Designing a minibinder against a Psychromonas transcription elongation factor

The surface that the binder covered on this Psychromonas transcription elongation factor ran along a helical region and onto neighboring strands and loops. All structures and binding outcomes described here were computational predictions, not experimental measurements.

The target sequence: MNKIQLHQQLMVHLQQLLDNAKAAAKRAHETATSEENIAENKYDTLALEAAYLAQGQSQRVTQCQADIDACINLPLGKSSIVELGAVIVLLDQHDQAKYLLICPVAGGMKLQWGEHVIQVVTPQSPIGAAVFKQPVNQEISMTIAGKSQHYEILQII

The starting binder, 75 residues long: SEEFERRFYRQFYEFLEELKRFPRVFRLMEQDGELEEEFEEIIIEFLAEGYDYYQEFIQRVFDLLEELIQRLRRQ

Predicted starting complex, target first:
């Protein structure tokens, strides 16, 4: 798997989220504005809930587009430190490998890196903040909810 | 880490405030254990794994809300 193919996976998933948001916004808008009976049922709380849902879906469409814009020019070049666009391999305290892609958004999204699942993280997440700008072989310790987590950066791709 | 937790919990509490705007839907979700369990799984996944991708979380929640609204319209 090369990083161009990984970036394409990311953009396909982001586009799917946008397309889903647009379809949902269209359905919610049609529900909120179906029809003539809305004026006759101005105290119908389901019509109000449908209108609120439509507004929320429209806001989601805007944010999904912004996420695409944030990732469309993701740097794919090699770096000696963890930067945006880096693929990193972490070894956890149980000797299990974790594969991460560092992105400005889309934290938690899961993609494929060869036979492995790779998880998108942002620099603002606990693990993303800990690894950001660090070199290979850096040992990382963090505490989440009182539990210690230990990692080593094995590779930056 | 404390700043991340504060931001994350604020987004979660803002989401809870939005649910209060759907009182009939919220009550139906409380009475339907399958839907409540699905919602709890989404929240637990976000909290346990430290995910911060709000759009995927919001999509799953809004899909549930749309489903519940359609169920109420059919009654």
């Amino acid at each position: 798997m090369n990083k161009i193919q990984l970036h394409q996976q990311l953009m396909v998933h982001l586009q799917q989220l946008l397309d889903n948001a647009k379809a949902a916004a269209k359905r919610a808008h049609e529900t909120a504005t179906s029809e003539e009976n809305i004026a006759e049922n101005k105290y119908d709380t389901l019509a109000l809930e449908a209108a609120y849902l439509a507004q929320g879906q429209s806001q989601r469409v805007t944010q999904c587009q912004a996420d695409i814009d944030a990732c469309i020019n993701l740097p794919l070049g090699k770096s000696s430190i963890v930067e945006l666009g880096a693929v990193i391999v972490l070894l956890d305290q149980h000797d299990q490998a974790k594969y991460l892609l560092i992105c400005p958004v889309a934290g938690g999204m899961k993609l494929q890196w060869g036979e492995h699942v790779i998880q998108v993280v942002t620099p603002q997440s606990p693990i993303g903040a800990a690894v950001f700008k660090q070199p290979v072989n850096q040992e990382i310790s963090m505490t989440i909810a009182g539990k210690s987590q230990h990692y080593e950066i094995l590779q930056i791709i | 880490s404390e700043e991340f937790e504060r931001r994350f919990y604020r987004q979660f509490y803002e989401f809870l405030e939005e649910l209060k705007r759907f009182p009939r839907v919220f009550r139906l979700m409380e009475q339907d254990g399958e839907l409540e369990e699905e919602f709890e799984e989404i929240i637990i996944e976000f909290l346990a794994e430290g995910y911060d991708y709000y759009q995927e979380f919001i999509q799953r929640v809004f899909d549930l809300l749309e489903e519940l609204i359609q169920r109420l319209r059919r009654q």

The starting design served as the first lead, although the model could not place it reliably on the target.

The first candidate made the binder changes Phe22→Met, in a loop, and Arg24→Tyr, in helix 2, and was about level with the start by the score. Neither design docked convincingly, leaving no contacts to compare. The start remained the current lead.

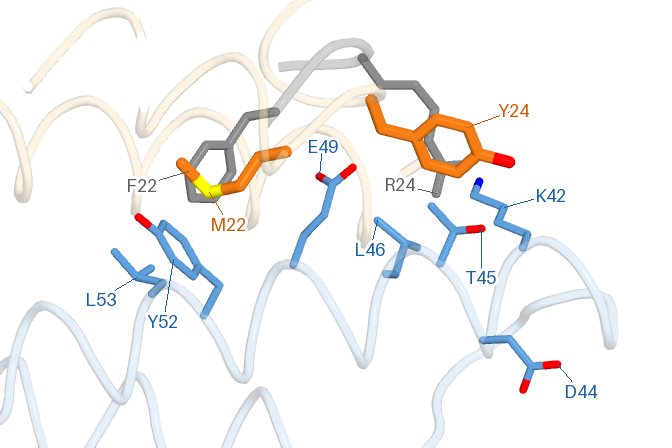
Phe22→Met and Arg24→Tyr near target Leu46, Glu49, Tyr52 and Leu53, with old side chains gray, new ones orange and target residues blue. Dashes in these pictures mark polar contacts in a single prediction; some don't hold up in repeat predictions, and the text doesn't count them.

Gln55→Ser and Phe62→Tyr, both in helix 4, were computed to be strongly favorable, and both were carried forward. A defined pose appeared, with binder Tyr62 lying against target Leu53, Gly56, Gln57 and Arg60, while binder Ser55 made no lasting contact. Glycine has no side chain, so target Gly56 plausibly left room for a flat ring. Neither change could be credited alone.

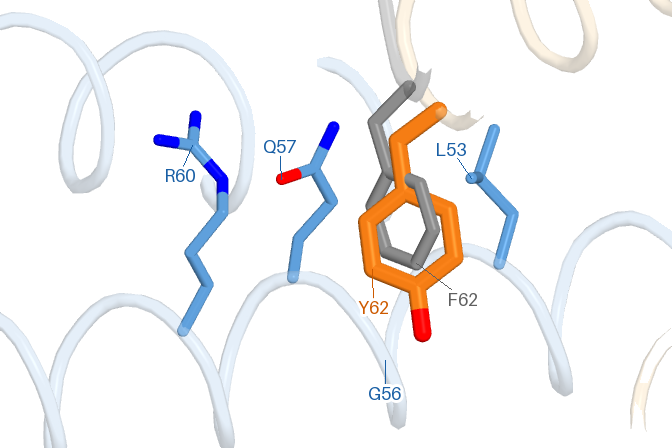
Phe62→Tyr with target Leu53, Gly56, Gln57 and Arg60.

With Tyr62→Leu and Leu72→Ile in helix 4, the next candidate was far inferior by the score. Binder Leu72 had rested on target Leu46, and Tyr62 on the patch around target Gly56, but now no reliable pose remained. Both replacements were hydrophobic, suggesting that shape mattered as well.

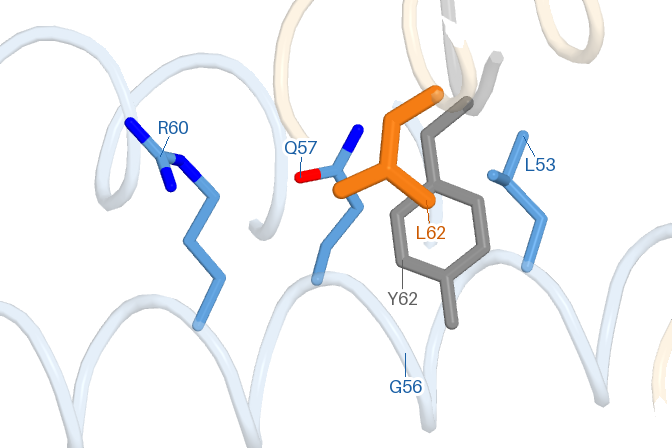
Tyr62→Leu with target Leu53, Gly56, Gln57 and Arg60.

Pairing the loop change Tyr51→Phe with Tyr62→Thr was computed to be very unfavorable. The binder lost its defined placement. Its Tyr51 had only grazed target Ser125 and Pro126, so the likelier cause was position 62, where a small threonine could hardly cover the ring's footprint.

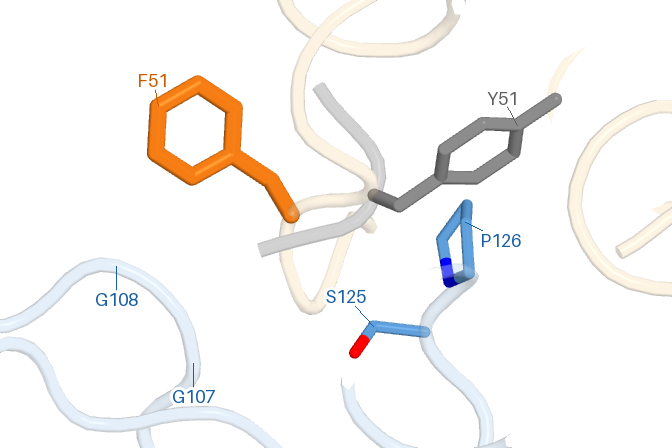
Tyr51→Phe with target Gly107, Gly108, Ser125 and Pro126.

Tyr51→Leu with Tyr62→Thr was also far inferior to the current lead by the score, and again the pose dissolved. The shared threonine fitted both results, although the loss of binder Tyr51 in each could not be ruled out.

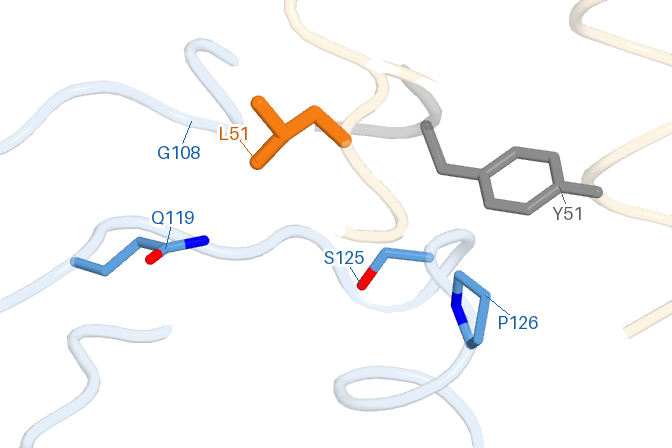
Tyr51→Leu with target Gly108, Gln119, Ser125 and Pro126.

Val25→Ala in helix 2 and Ile58→Gln in helix 4 were computed to be favorable, giving a new lead. Binder residue 25 kept its backbone hydrogen bond to target Glu49, and residue 58 still leaned on target Arg60. Elsewhere, binder Ile69 gained contact with target Glu49, while binder Arg73 lost a hydrogen bond to target Ser34. Alanine suits helices and glutamine suits polar surroundings, but the contacts did not clearly explain the gain.

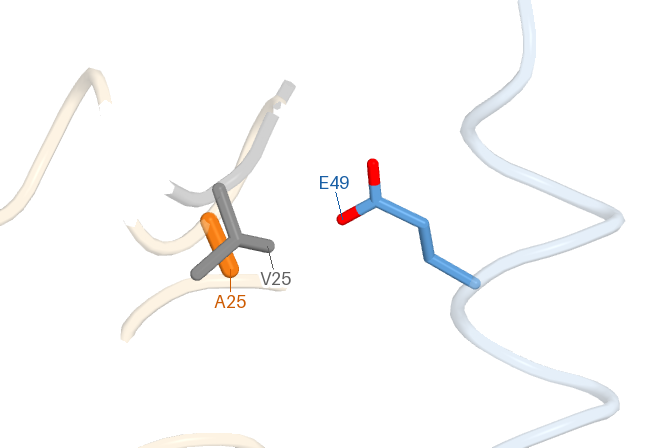
Val25→Ala with target Glu49.

The helix 4 changes Glu66→Asp and Arg73→Lys were computed to be roughly neutral and were not kept. Binder Asp66 preserved the salt bridge to target Arg27 and the packing on target Leu53. Binder Arg73 had touched target Thr31, Asn37 and Leu46, with a salt bridge to Glu36 and a hydrogen bond to Asn37, whereas lysine only brushed Thr31 and Leu46. That network appeared dispensable, at least with both charges preserved.

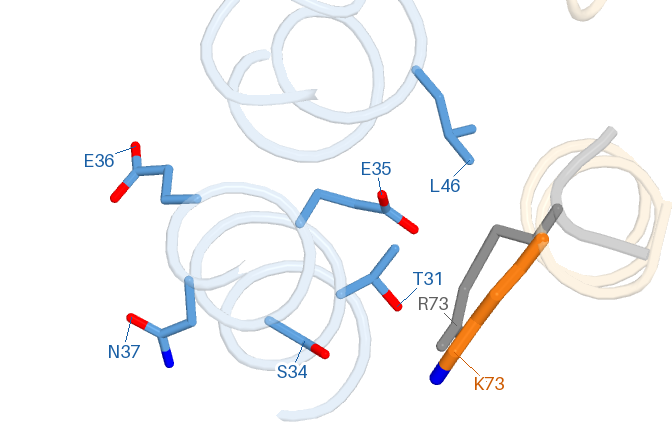
Arg73→Lys with target Thr31, Glu36, Asn37 and Leu46.

A candidate carrying Arg21→Trp in helix 1 and Phe22→Met was far inferior by the score. Binder residue 21 still met target Tyr52. However, where binder Phe22 had spanned target Glu49, Tyr52 and Leu53, methionine reached only Glu49, and binder Ile69 lost touch with target Leu53. The ring had probably helped hold this hydrophobic cluster together.

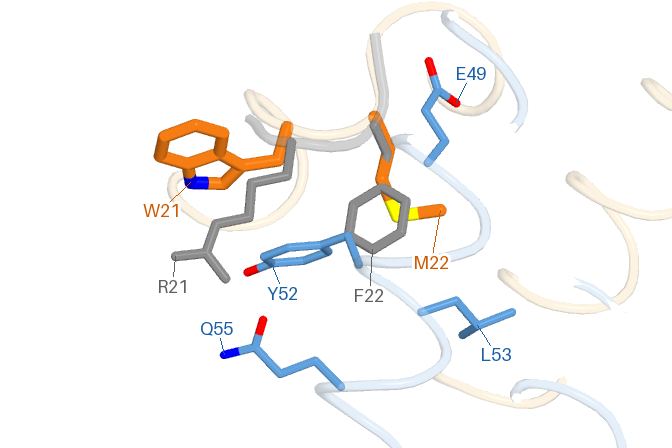
Arg21→Trp and Phe22→Met with target Glu49, Tyr52 and Leu53.

Glu18→Asn in helix 1 and Ile69→Lys in helix 4 were computed to be highly unfavorable, and the model no longer settled on a pose. Binder Glu18 had scarcely reached target Gln59, but Ile69 had nestled among target Leu46, Glu49, Ala50 and Leu53. Burying a charge in that largely nonpolar patch was the more plausible cost.

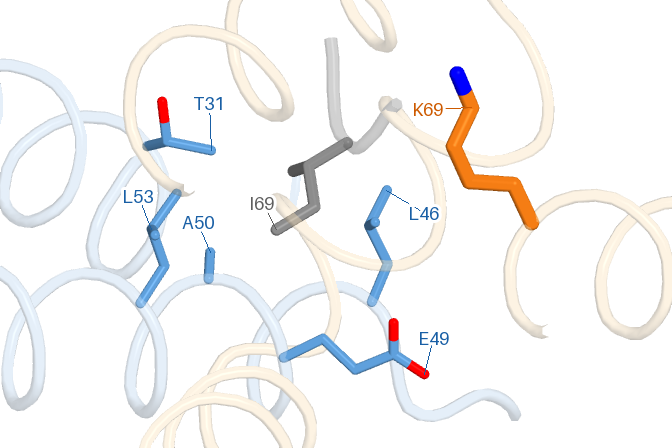
Ile69→Lys, laid onto the earlier design's pose, with target Leu46, Glu49, Ala50 and Leu53.

By the score, Phe22→Arg with Ile69→Tyr was greatly inferior. Both original side chains had packed on target Glu49 and Leu53, and without them the docking became uncertain. Arginine may have been too polar for the cluster, or tyrosine too bulky.

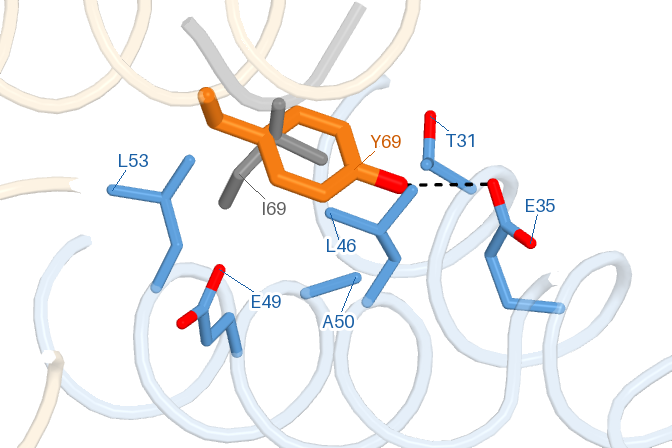
Ile69→Tyr with target Leu46, Glu49, Ala50 and Leu53.

Tyr62→Asn together with Arg73→Glu was computed to be strongly unfavorable, with no dependable pose. Asparagine offered little surface to replace the ring, and glutamate put a negative charge where the binder had paired with target Glu36. Either could have contributed.

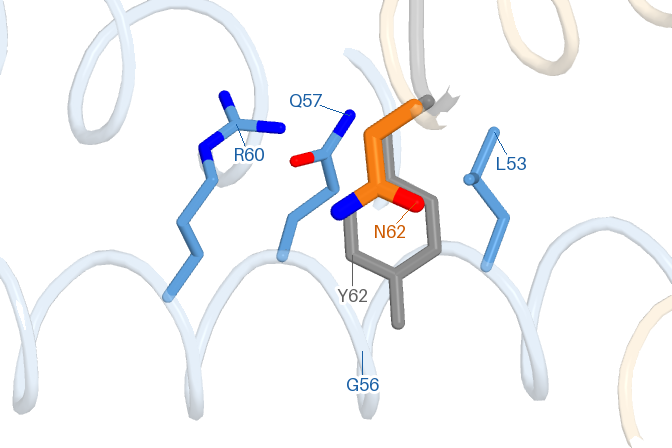
Tyr62→Asn with target Leu53, Gly56, Gln57 and Arg60.

Combining Tyr62→Asn with Glu66→Lys gave a candidate far inferior by the score and without a clear placement. Besides losing the ring, the binder now carried a positive charge where it had formed a salt bridge with target Arg27, which would be expected to repel it.

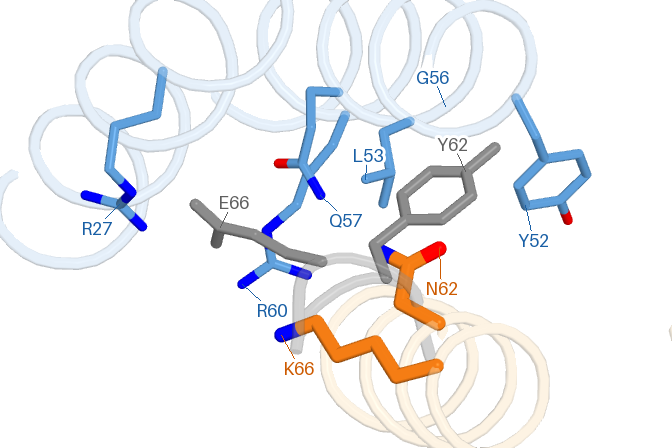
Tyr62→Asn and Glu66→Lys with target Arg27, Leu53, Gly56 and Arg60.

Two loop changes, Phe22→Ile and Asp52→Gln, were computed to be very unfavorable. Binder Asp52 had packed on target Gly107 and Ser125 and hydrogen-bonded to Ser125 and Thr122, including the latter's backbone. The longer, neutral glutamine lost those bonds and merely skimmed target Gly107, Gly108, Gln119 and Val121. Isoleucine, like methionine earlier, retained only target Glu49. Binder Ile69 slipped off that same residue, though binder Arg73 regained target Ser34. Two separate anchors seemed to have weakened at once.

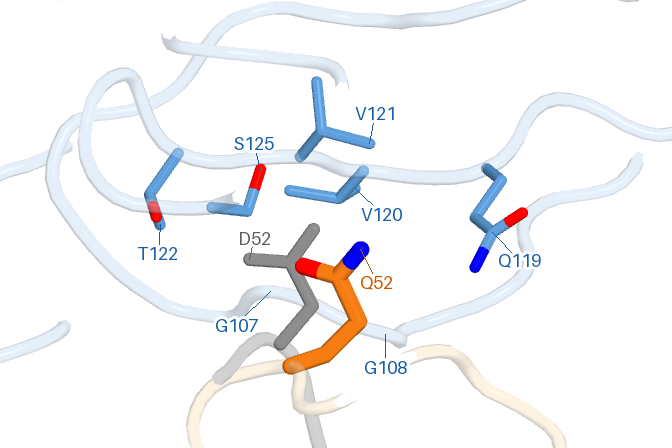
Asp52→Gln with target Gly107, Gln119, Val121, Thr122 and Ser125.

Shortening two helix 4 side chains, with Gln58→Asn and Ile69→Val, was inferior by the score. Asparagine hardly reached target Arg60, and valine kept target Ala50 and Leu53 but lost Leu46 and Glu49. Binder Gln59 also moved its hydrogen bond from target Arg60 to Asn20. Even one carbon less at each site apparently loosened the fit.

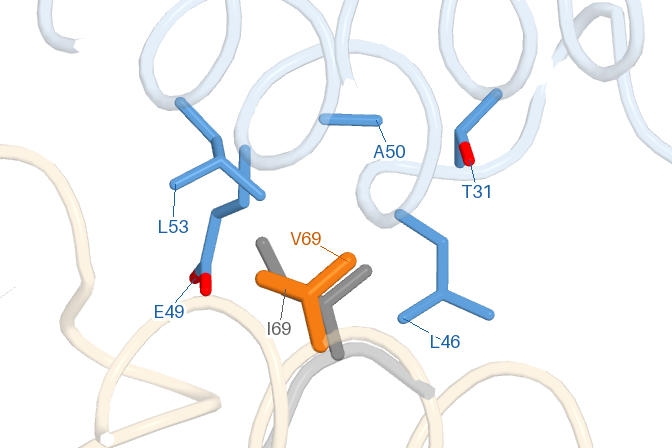
Ile69→Val with target Leu46, Glu49, Ala50 and Leu53.

In helix 1, Glu18→Pro and Arg21→Glu were computed to be unfavorable. Binder residue 18 lost its faint contact with target Gln59, residue 21 stayed on target Tyr52, and binder Arg7 gained a hydrogen bond to the backbone of target Gln124. These contacts explained little, but proline may have strained the helix.

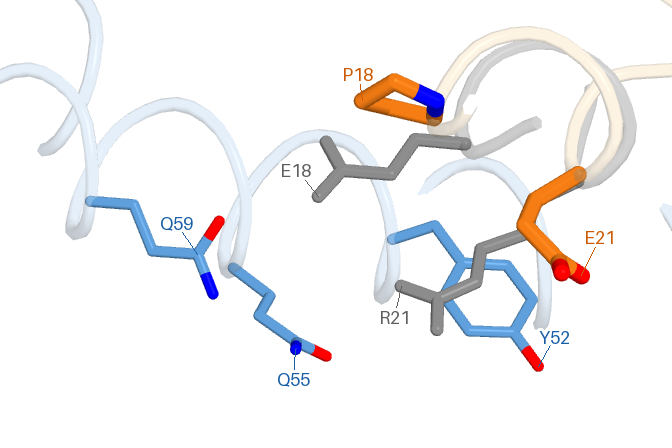
Glu18→Pro and Arg21→Glu with target Tyr52, Gln55 and Gln59.

Phe4→Ile in helix 1 and Leu35→Ala in helix 3 were superior by the score, and this candidate became the current lead. Binder Phe4 had touched only target Gln124, whereas isoleucine also reached Ser125 and Pro126. Binder Tyr53 gained contact with target Gly108, and binder Arg7 and Ser55 gained hydrogen bonds to target Gln124 and Arg60, respectively. The smaller side chain perhaps let the binder settle closer. Binder residue 35 had no stable target contact before or after, but could have acted through the fold.

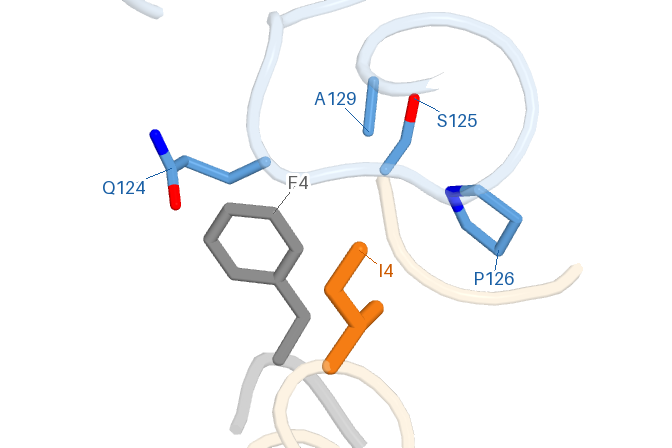
Phe4→Ile, with the old binder laid onto the new pose, beside target Gln124, Ser125 and Pro126.

Glu66→Trp with Arg73→Glu was computed to be unfavorable. Tryptophan packed on target Arg27 and Leu53 but could not supply the salt bridge. Binder Arg73, which in this lead touched target Thr31 and bonded to Ser34 and Glu35, gave way to a glutamate that touched only target Leu46. Losing both charge pairs probably outweighed the added packing.

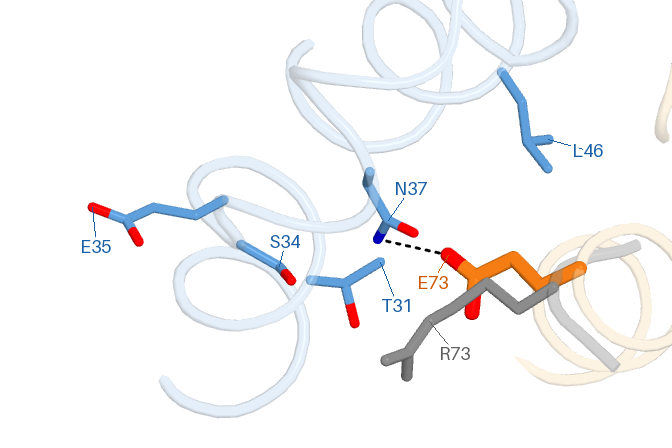
Arg73→Glu with target Thr31, Ser34, Glu35 and Leu46.

Tyr51→Pro and Tyr62→Phe came out about even with the current lead by the score and were not adopted. Proline gave up the packing on target Ser125 and Pro126, while phenylalanine kept tyrosine's contacts with target Leu53, Gly56, Gln57 and Arg60. In this background, the ring at binder position 62 seemed to matter more than its hydroxyl, which cautioned against crediting the early gain to that hydroxyl alone.

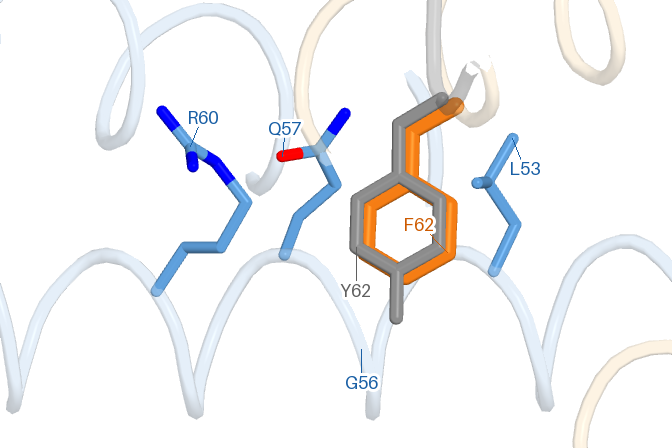
Tyr62→Phe with target Leu53, Gly56, Gln57 and Arg60.

The best design overall carried Phe4→Ile, Val25→Ala, Leu35→Ala, Gln55→Ser, Ile58→Gln and Phe62→Tyr. It was far superior to the start by the score and had a confidently predicted interface.

Its sequence: SEEIERRFYRQFYEFLEELKRFPRAFRLMEQDGEAEEEFEEIIIEFLAEGYDYYSEFQQRVYDLLEELIQRLRRQ

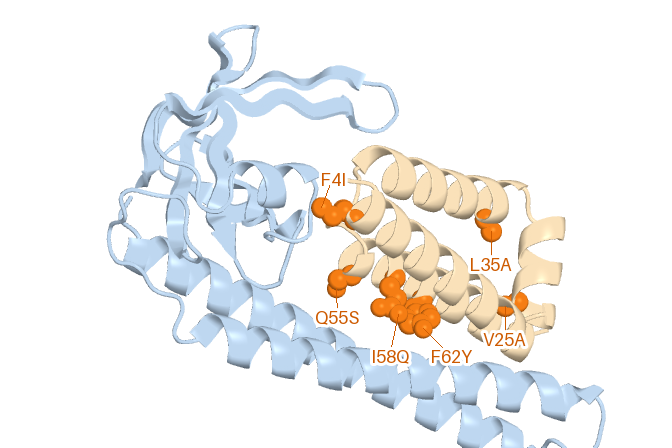
The whole final complex, with the target pale blue, the binder pale orange and side chains that differ from the start shown as orange spheres.

Because changes always came in pairs, each positional preference remained an inference. At the center, the predictions favored an aromatic ring at binder position 62 over target Gly56, binder Phe22 against target Tyr52 and Leu53, and binder Ile69 in the patch formed by target Leu46, Ala50 and Leu53. Around this core, they favored an acid at binder 66 for target Arg27, a base at binder 73 near target Glu35 and Glu36, and binder Ser55, Gln58 and Gln59 around target Arg60. Along the target loop from Thr122 to Pro126, they favored the short, hydrogen-bonding Asp52 and compact Ile4 of the binder, while binder position 51 appeared more forgiving. The predictions argued against non-aromatic residues at binder 22 or 62, a charged, bulkier or shorter residue at 69, glutamine at 52, reversed charges at 66 or 73, and proline within helix 1.